User: The target is a bacterial helix-turn-helix domain-containing protein.

Target sequence: MEIVNIEARTFEAMLSAFRTFADRLDTLCRLYGDMEEKKWLDNQEVCLLLKVSPRTLQTLRDNGTLAYTQICHKTYYKPGDVESIIRIVEERRKRAESMGKSI

Starting minibinder: QMQLIKLAGDAATFLAYLRIMAAKGMVSPKLYRSFLSQVSRVMRFLRRKIKKAGGDNRRALKFMLRVFRNTFNEVFRLYKASQ

Backbone model:
Amino acid sequence: MEIVNIEARTFEAMLSAFRTFADRLDTLCRLYGDMEEKKWLDNQEVCLLLKVSPRTLQTLRDNGTLAYTQICHKTYYKPGDVESIIRIVEERRKRAESMGKSI
Amino acid sequence: QMQLIKLAGDAATFLAYLRIMAAKGMVSPKLYRSFLSQVSRVMRFLRRKIKKAGGDNRRALKFMLRVFRNTFNEVFRLYKASQ
Repeated sequence: MEIVNIEARTFEAMLSAFRTFADRLDTLCRLYGDMEEKKWLDNQEVCLLLKVSPRTLQTLRDNGTLAYTQICHKTYYKPGDVESIIRIVEERRKRAESMGKSI
Repeated sequence: QMQLIKLAGDAATFLAYLRIMAAKGMVSPKLYRSFLSQVSRVMRFLRRKIKKAGGDNRRALKFMLRVFRNTFNEVFRLYKASQ
């Protein structure tokens, strides 16, 4: 089964190389894009901005509250979409605090 | 400048592996079309950005477009040869 394992590893290397190639474009567009809009945010940046856990962020994606874009297995968010839900997230936090819960 | 060089290198690495797998007959028509579709979407995005860009940013974007166009052409050539 050595030949099958080598071919499978080579096939996986091809897919990984394509992903690396595509991911570098995203980085370069962030560096060389002349955008009036703020750069798109990743999961970690959104969690920090909304003050939510990754689990809560996944819930926001899954229930449609927060729009997202996936490029080569990475998830990105437009700053405007995140800003549009800040009030909702903060209001939920206020209600949880008044009921003696923490989010 | 270094990130642009890395982009060209990443393309070359992908194409080297693709040629190996293509020679072995291990790239399906569906997979070829997936590569072409993804590269084509990137090329359309880059063309829109180039229209609005100027100066050094435009030059960098044109370089990126050239790398993706060359990648598209080679993938397409291999796809046609596989049929």

The structures and binding changes discussed here are computational predictions, not observations.

In the model, do the binder edits Y17->F and L18->F tighten or loosen the complex?

Reply: They loosen the modelled complex, so the starting design remains the reference. Both positions still touch target M14, but position 17 loses target T10, and binder M26 loses target E7. Neither edit can be blamed alone.

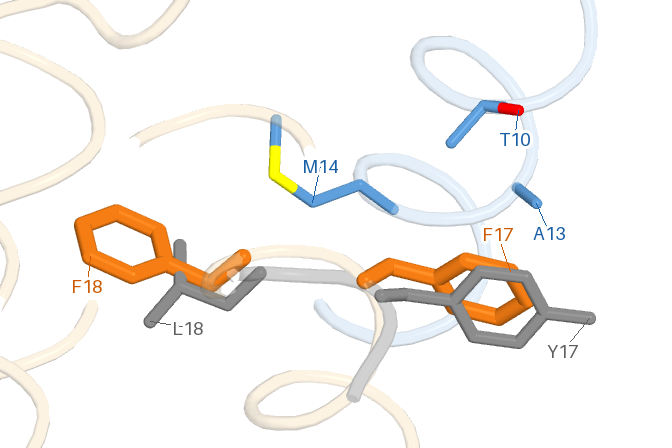
Y17->F and L18->F, with old side chains gray, new ones orange, and target T10, A13 and M14 blue. The close-ups each come from a single predicted structure, whose polar contacts are dashed; the text follows the consensus of the predictions, so the two can differ.

User: Say whether Q1->Y raises predicted binding.

Reply: It doesn't; it lowers predicted binding sharply. Binder Q1 only grazes target Y32, and the mutant has no reliable pose, so contacts don't explain the drop.

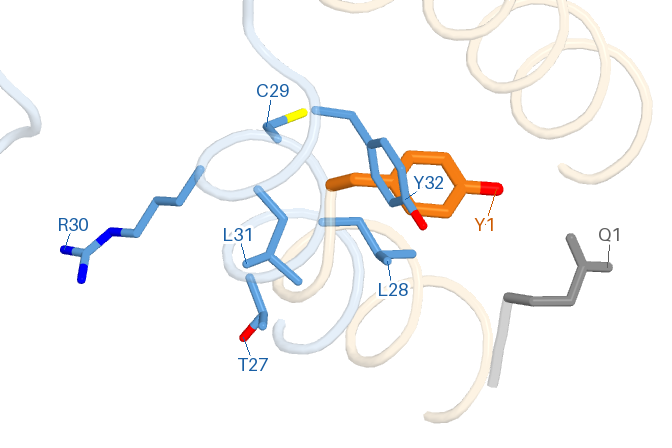
Q1->Y overlaid on the reference pose, near target L28, L31 and Y32.

User: Choose one label for L4->N, F14->R and F68->I together: beneficial, detrimental or neutral.

Reply: Strongly detrimental in the prediction, with no dependable placement. In the reference, binder L4 meets target L28 and Y32, F14 meets target M14, A17 and F18, and F68 meets target F21 and L25. Putting polar or charged groups against this oily surface is a plausible cause.

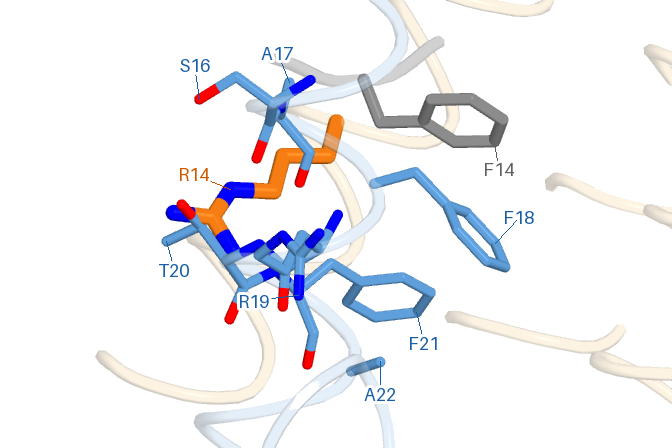
F14->R overlaid on the reference pose, near target A17, F18 and F21.

User: Is K6->E likely to hurt the interaction?

Reply: No, predicted binding stays about the same, and the reference keeps K6. Glutamate replaces a like-charge pairing with a salt bridge to target R24, yet that apparent improvement brings no clear gain.

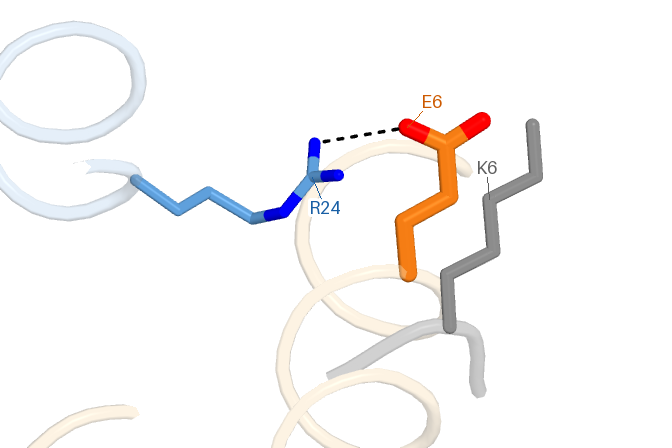
K6->E beside target R24.

User: By your best estimate, do Q1->S and F45->R strengthen, weaken or preserve binding?

Reply: They strengthen it, by this prediction, and the mutant becomes the reference. Binder R45 keeps the contact with target C29 and adds a salt bridge to target D26, despite the target's nearby R30. Binder S1 has no lasting contact. The bridge may help, though the edits aren't separated.

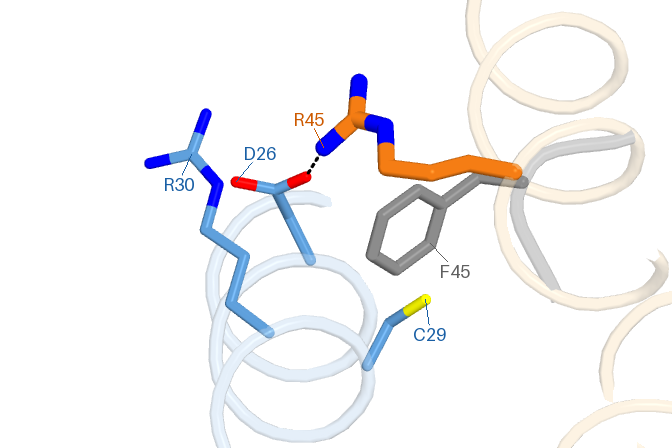
F45->R with target D26, C29 and R30.

User: Could F68->T boost predicted affinity?

Reply: Yes, it is expected to, and this mutant is the new reference. Both side chains touch target L25, but binder N57 gains a hydrogen bond to the backbone of target Y32, and binder M64 reaches target C29. A smaller residue may let the binder's third helix settle better.

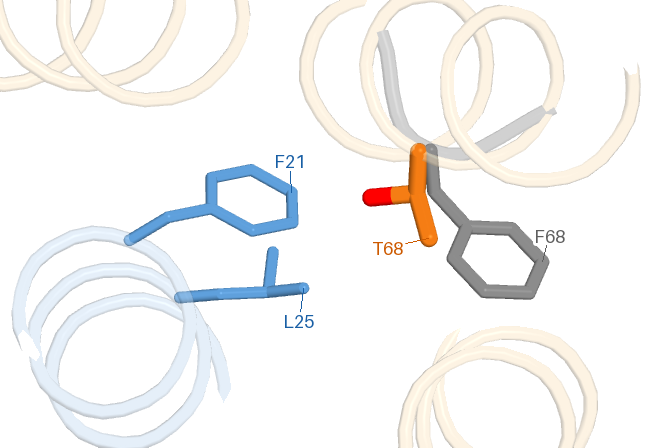
F68->T with target F21 and L25.

User: Do D10->I, M64->L and T68->Y tighten or loosen the modelled complex?

Reply: They loosen it greatly in the model. Position 10 loses its salt bridge to target R24. Position 64 keeps target L28 but loses L25, C29 and Y32, while position 68 shifts from target L25 to F21, hydrogen-bonding to its backbone. Any of these changes could contribute.

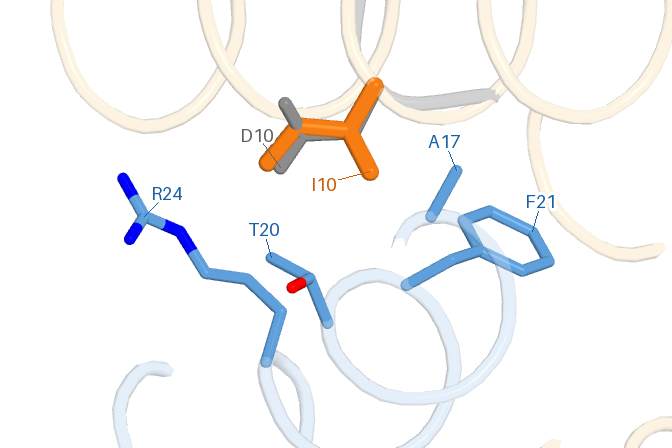
D10->I with target T20, F21 and R24.

User: Say whether L18->M, R45->A and T68->K raise predicted binding.

Reply: They don't; predicted binding falls. Binder A45 gives up target D26 and C29, while positions 18 and 68 still touch target M14 and L25, respectively. The lost salt bridge and a charge placed beside leucine are both possible costs.

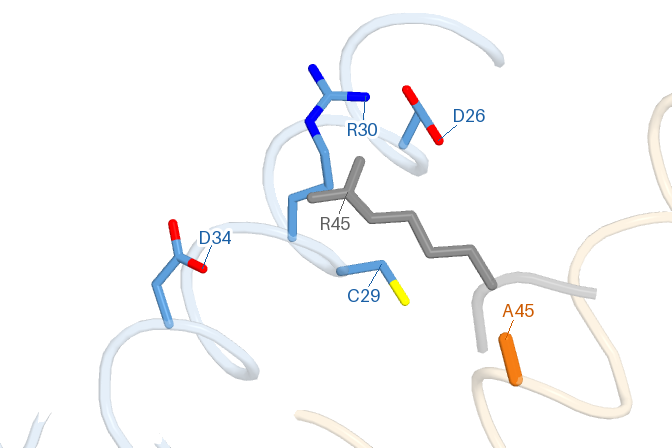
R45->A with target D26, C29 and R30.

User: Are D10->I, K52->R and T68->I beneficial, detrimental or neutral?

Reply: Very detrimental, as computed. Binder I68 adds target F21, and position 52 still only brushes target E36, but target R24 loses its salt bridge with binder D10 and its hydrogen bond with binder Q3. Both mutants containing D10->I fare badly, which implicates that edit without isolating it.

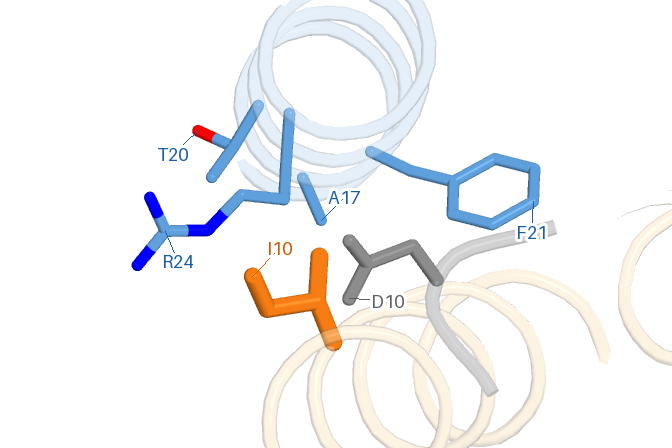
D10->I beside target A17, T20, F21 and R24.

User: Are Q3->F, V42->R and A53->R likely to hurt the interaction?

Reply: No, they are predicted to help, and all three enter the reference. Position 3 gives up its hydrogen bond to target R24 and extends from target L28 to L31, L49, V82, E83 and I86. Binder R42 keeps target L25 and forms a salt bridge with target D26. Position 53 leaves target E36 to hydrogen-bond with the backbone of target G33. The credit belongs to the set.

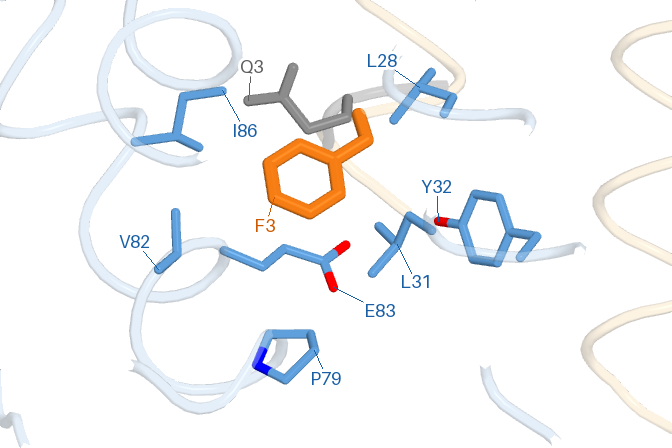
Q3->F among target L28, L31, V82, E83 and I86.

User: Would you expect S1->A and R45->G to strengthen, weaken or preserve binding?

Reply: Preserve it, by this prediction, so the reference stands. Position 1 loses hydrogen bonds to target Y32 and E83, and position 45 loses target D26 and C29. Binder R42 now also pairs with target D26, which may make R45 dispensable.

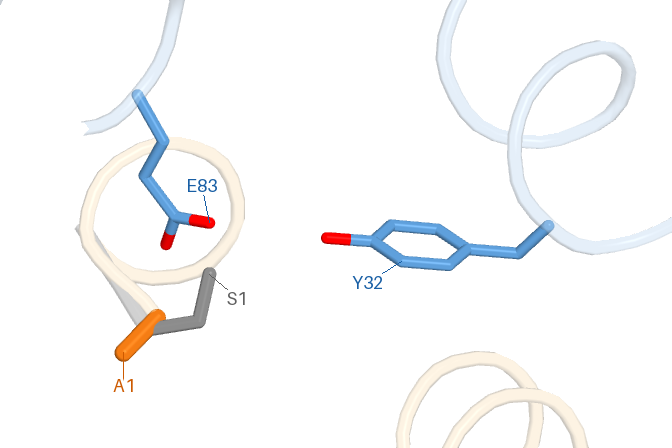
S1->A with target Y32 and E83.

User: Could F3->H and K52->G boost computed affinity?

Reply: No, computed affinity stays level, and neither is kept. Binder H3 retains only target L28, while position 52 hardly engages the target either way. The broad packing of binder F3 may therefore matter less than it appears to.

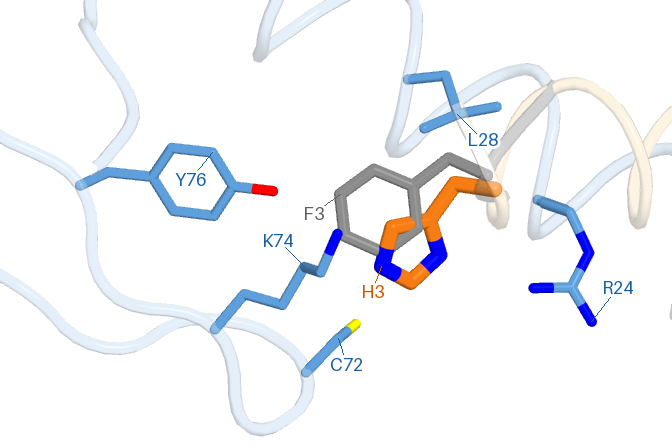
F3->H with target R24, L28 and Y76.

User: In the model, do F3->Y, K6->T and M26->L tighten or loosen the complex?

Reply: Neither; modelled binding is about unchanged, and the reference stays. Binder Y3 keeps the ring's contacts and adds hydrogen bonds to the target backbone at P79 and E83. Position 6 loses a salt bridge to target E90, and position 26 still touches target E7. Gains and losses may cancel, or all be small.

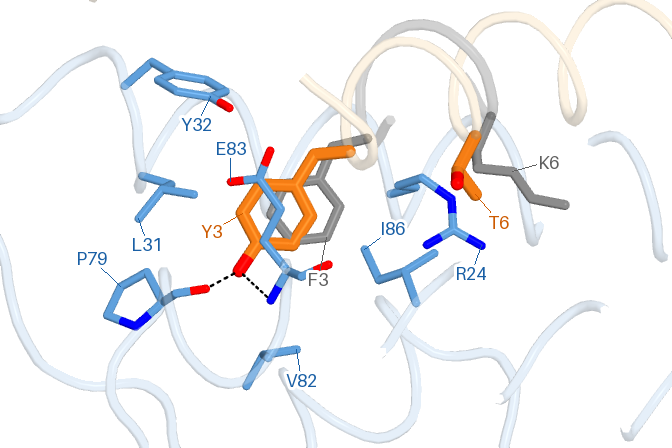
F3->Y and K6->T with target R24, P79, E83 and I86.

User: Say whether L7->D and N57->Q raise predicted binding.

Reply: They don't; predicted binding drops steeply. Binder L7 rests against target F21, R24, L25 and L28, whereas aspartate keeps only R24, through a salt bridge. Position 57 also loses its hydrogen bond to the backbone of target Y32. A charge in the hydrophobic centre is probably the larger cost.

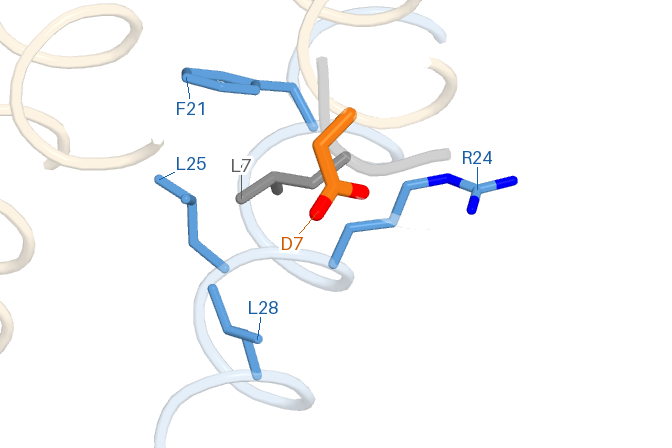
L7->D among target F21, R24, L25 and L28.

User: Choose one label for A60->I: beneficial, detrimental or neutral.

Reply: Neutral in the prediction, so it isn't adopted. Either side chain touches target Y32, but with isoleucine, binder S1 and M64 lose their contacts with that tyrosine. The extra bulk seems only to redistribute packing.

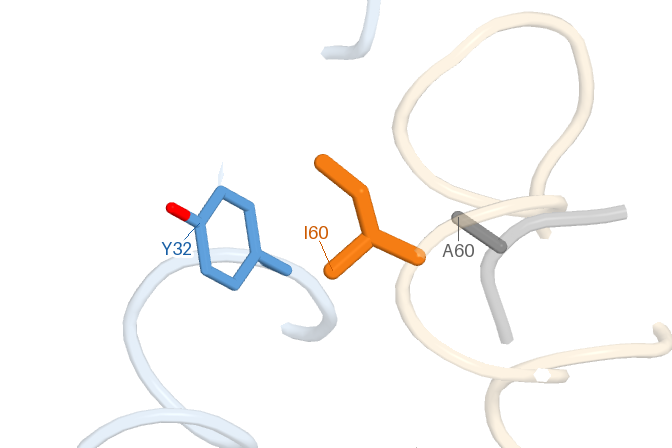
A60->I beside target Y32.

User: Are F35->W and Q38->W likely to hurt the interaction?

Reply: No, predicted binding is much the same, and the reference holds. Position 38 extends from target F18 to A22, L25 and D26. However, binder positions 31 and 35 lose target L15, and binder T68 and T71 lose target L25 and F21, possibly offsetting that gain.

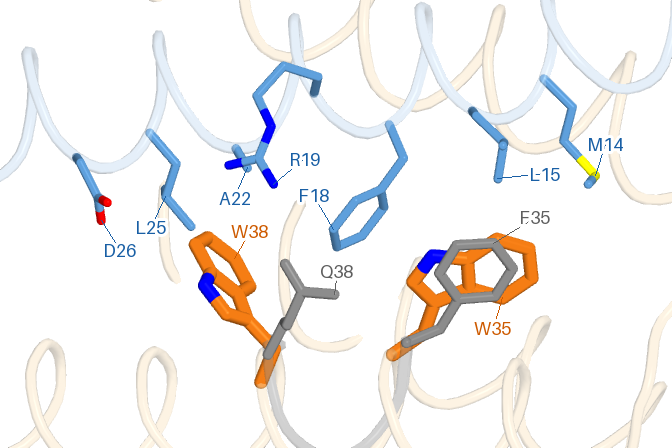
F35->W and Q38->W with target M14, L15, F18, A22, L25 and D26.

User: What is your estimate for K6->R and F14->Y: is binding strengthened, weakened or preserved?

Reply: Preserved, as modelled, and neither is carried forward. Binder Y14 keeps target M14, A17 and F18. Binder R6 retains the salt bridge to target E90 but lies near the target's positive R24, K51 and R93. Both edits largely conserve the original chemistry.

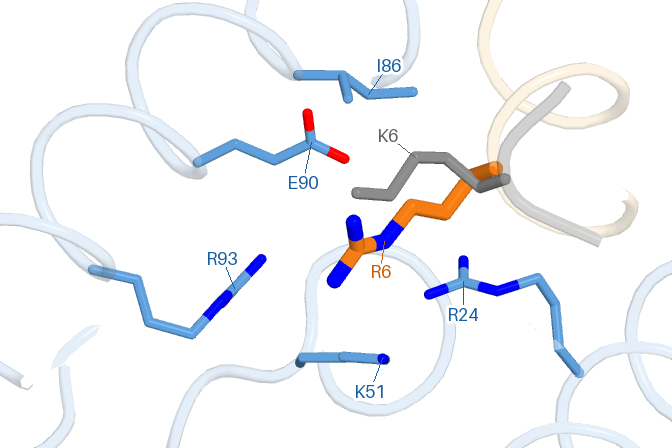
K6->R with target R24, K51, E90 and R93.

User: Which design comes out best overall?

Reply: The one carrying Q1->S, Q3->F, V42->R, F45->R, A53->R and F68->T. It is predicted to bind far better than the start, with a confidently modelled interface.

Final sequence: SMFLIKLAGDAATFLAYLRIMAAKGMVSPKLYRSFLSQVSRRMRRLRRKIKKRGGDNRRALKFMLRVTRNTFNEVFRLYKASQ

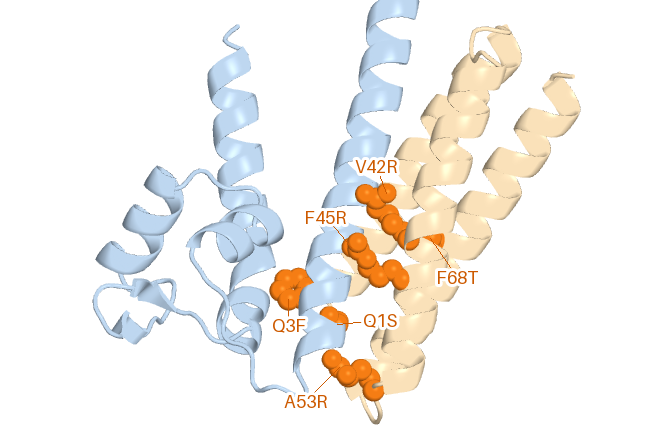
The final complex, with the target pale blue, the binder pale orange and side chains that differ from the start as orange spheres.

User: What does this target want from a binder?

Reply: The predictions favor a hydrophobic face along target M14, F18, F21, L25, L28 and Y32, supplied by binder L7, M64 and aromatic rings at 14 and 35. Around it, they appear to favor complementary charges: aspartate at binder position 10 for target R24, and arginine at 42 or 45 for target D26. At binder position 68, threonine beats phenylalanine, the only gain traced to a single edit. Binder F3, R42 and R53 help as a group, although position 3 tolerates other rings.

The predictions argue against charges at binder positions 7 and 14, isoleucine at 10 and larger residues at 68, though most of that evidence comes from combined edits. Tyrosine at position 1 is disfavored on its own. Extra bulk at 35, 38 or 60, or another salt bridge to target R24, brings no clear predicted gain.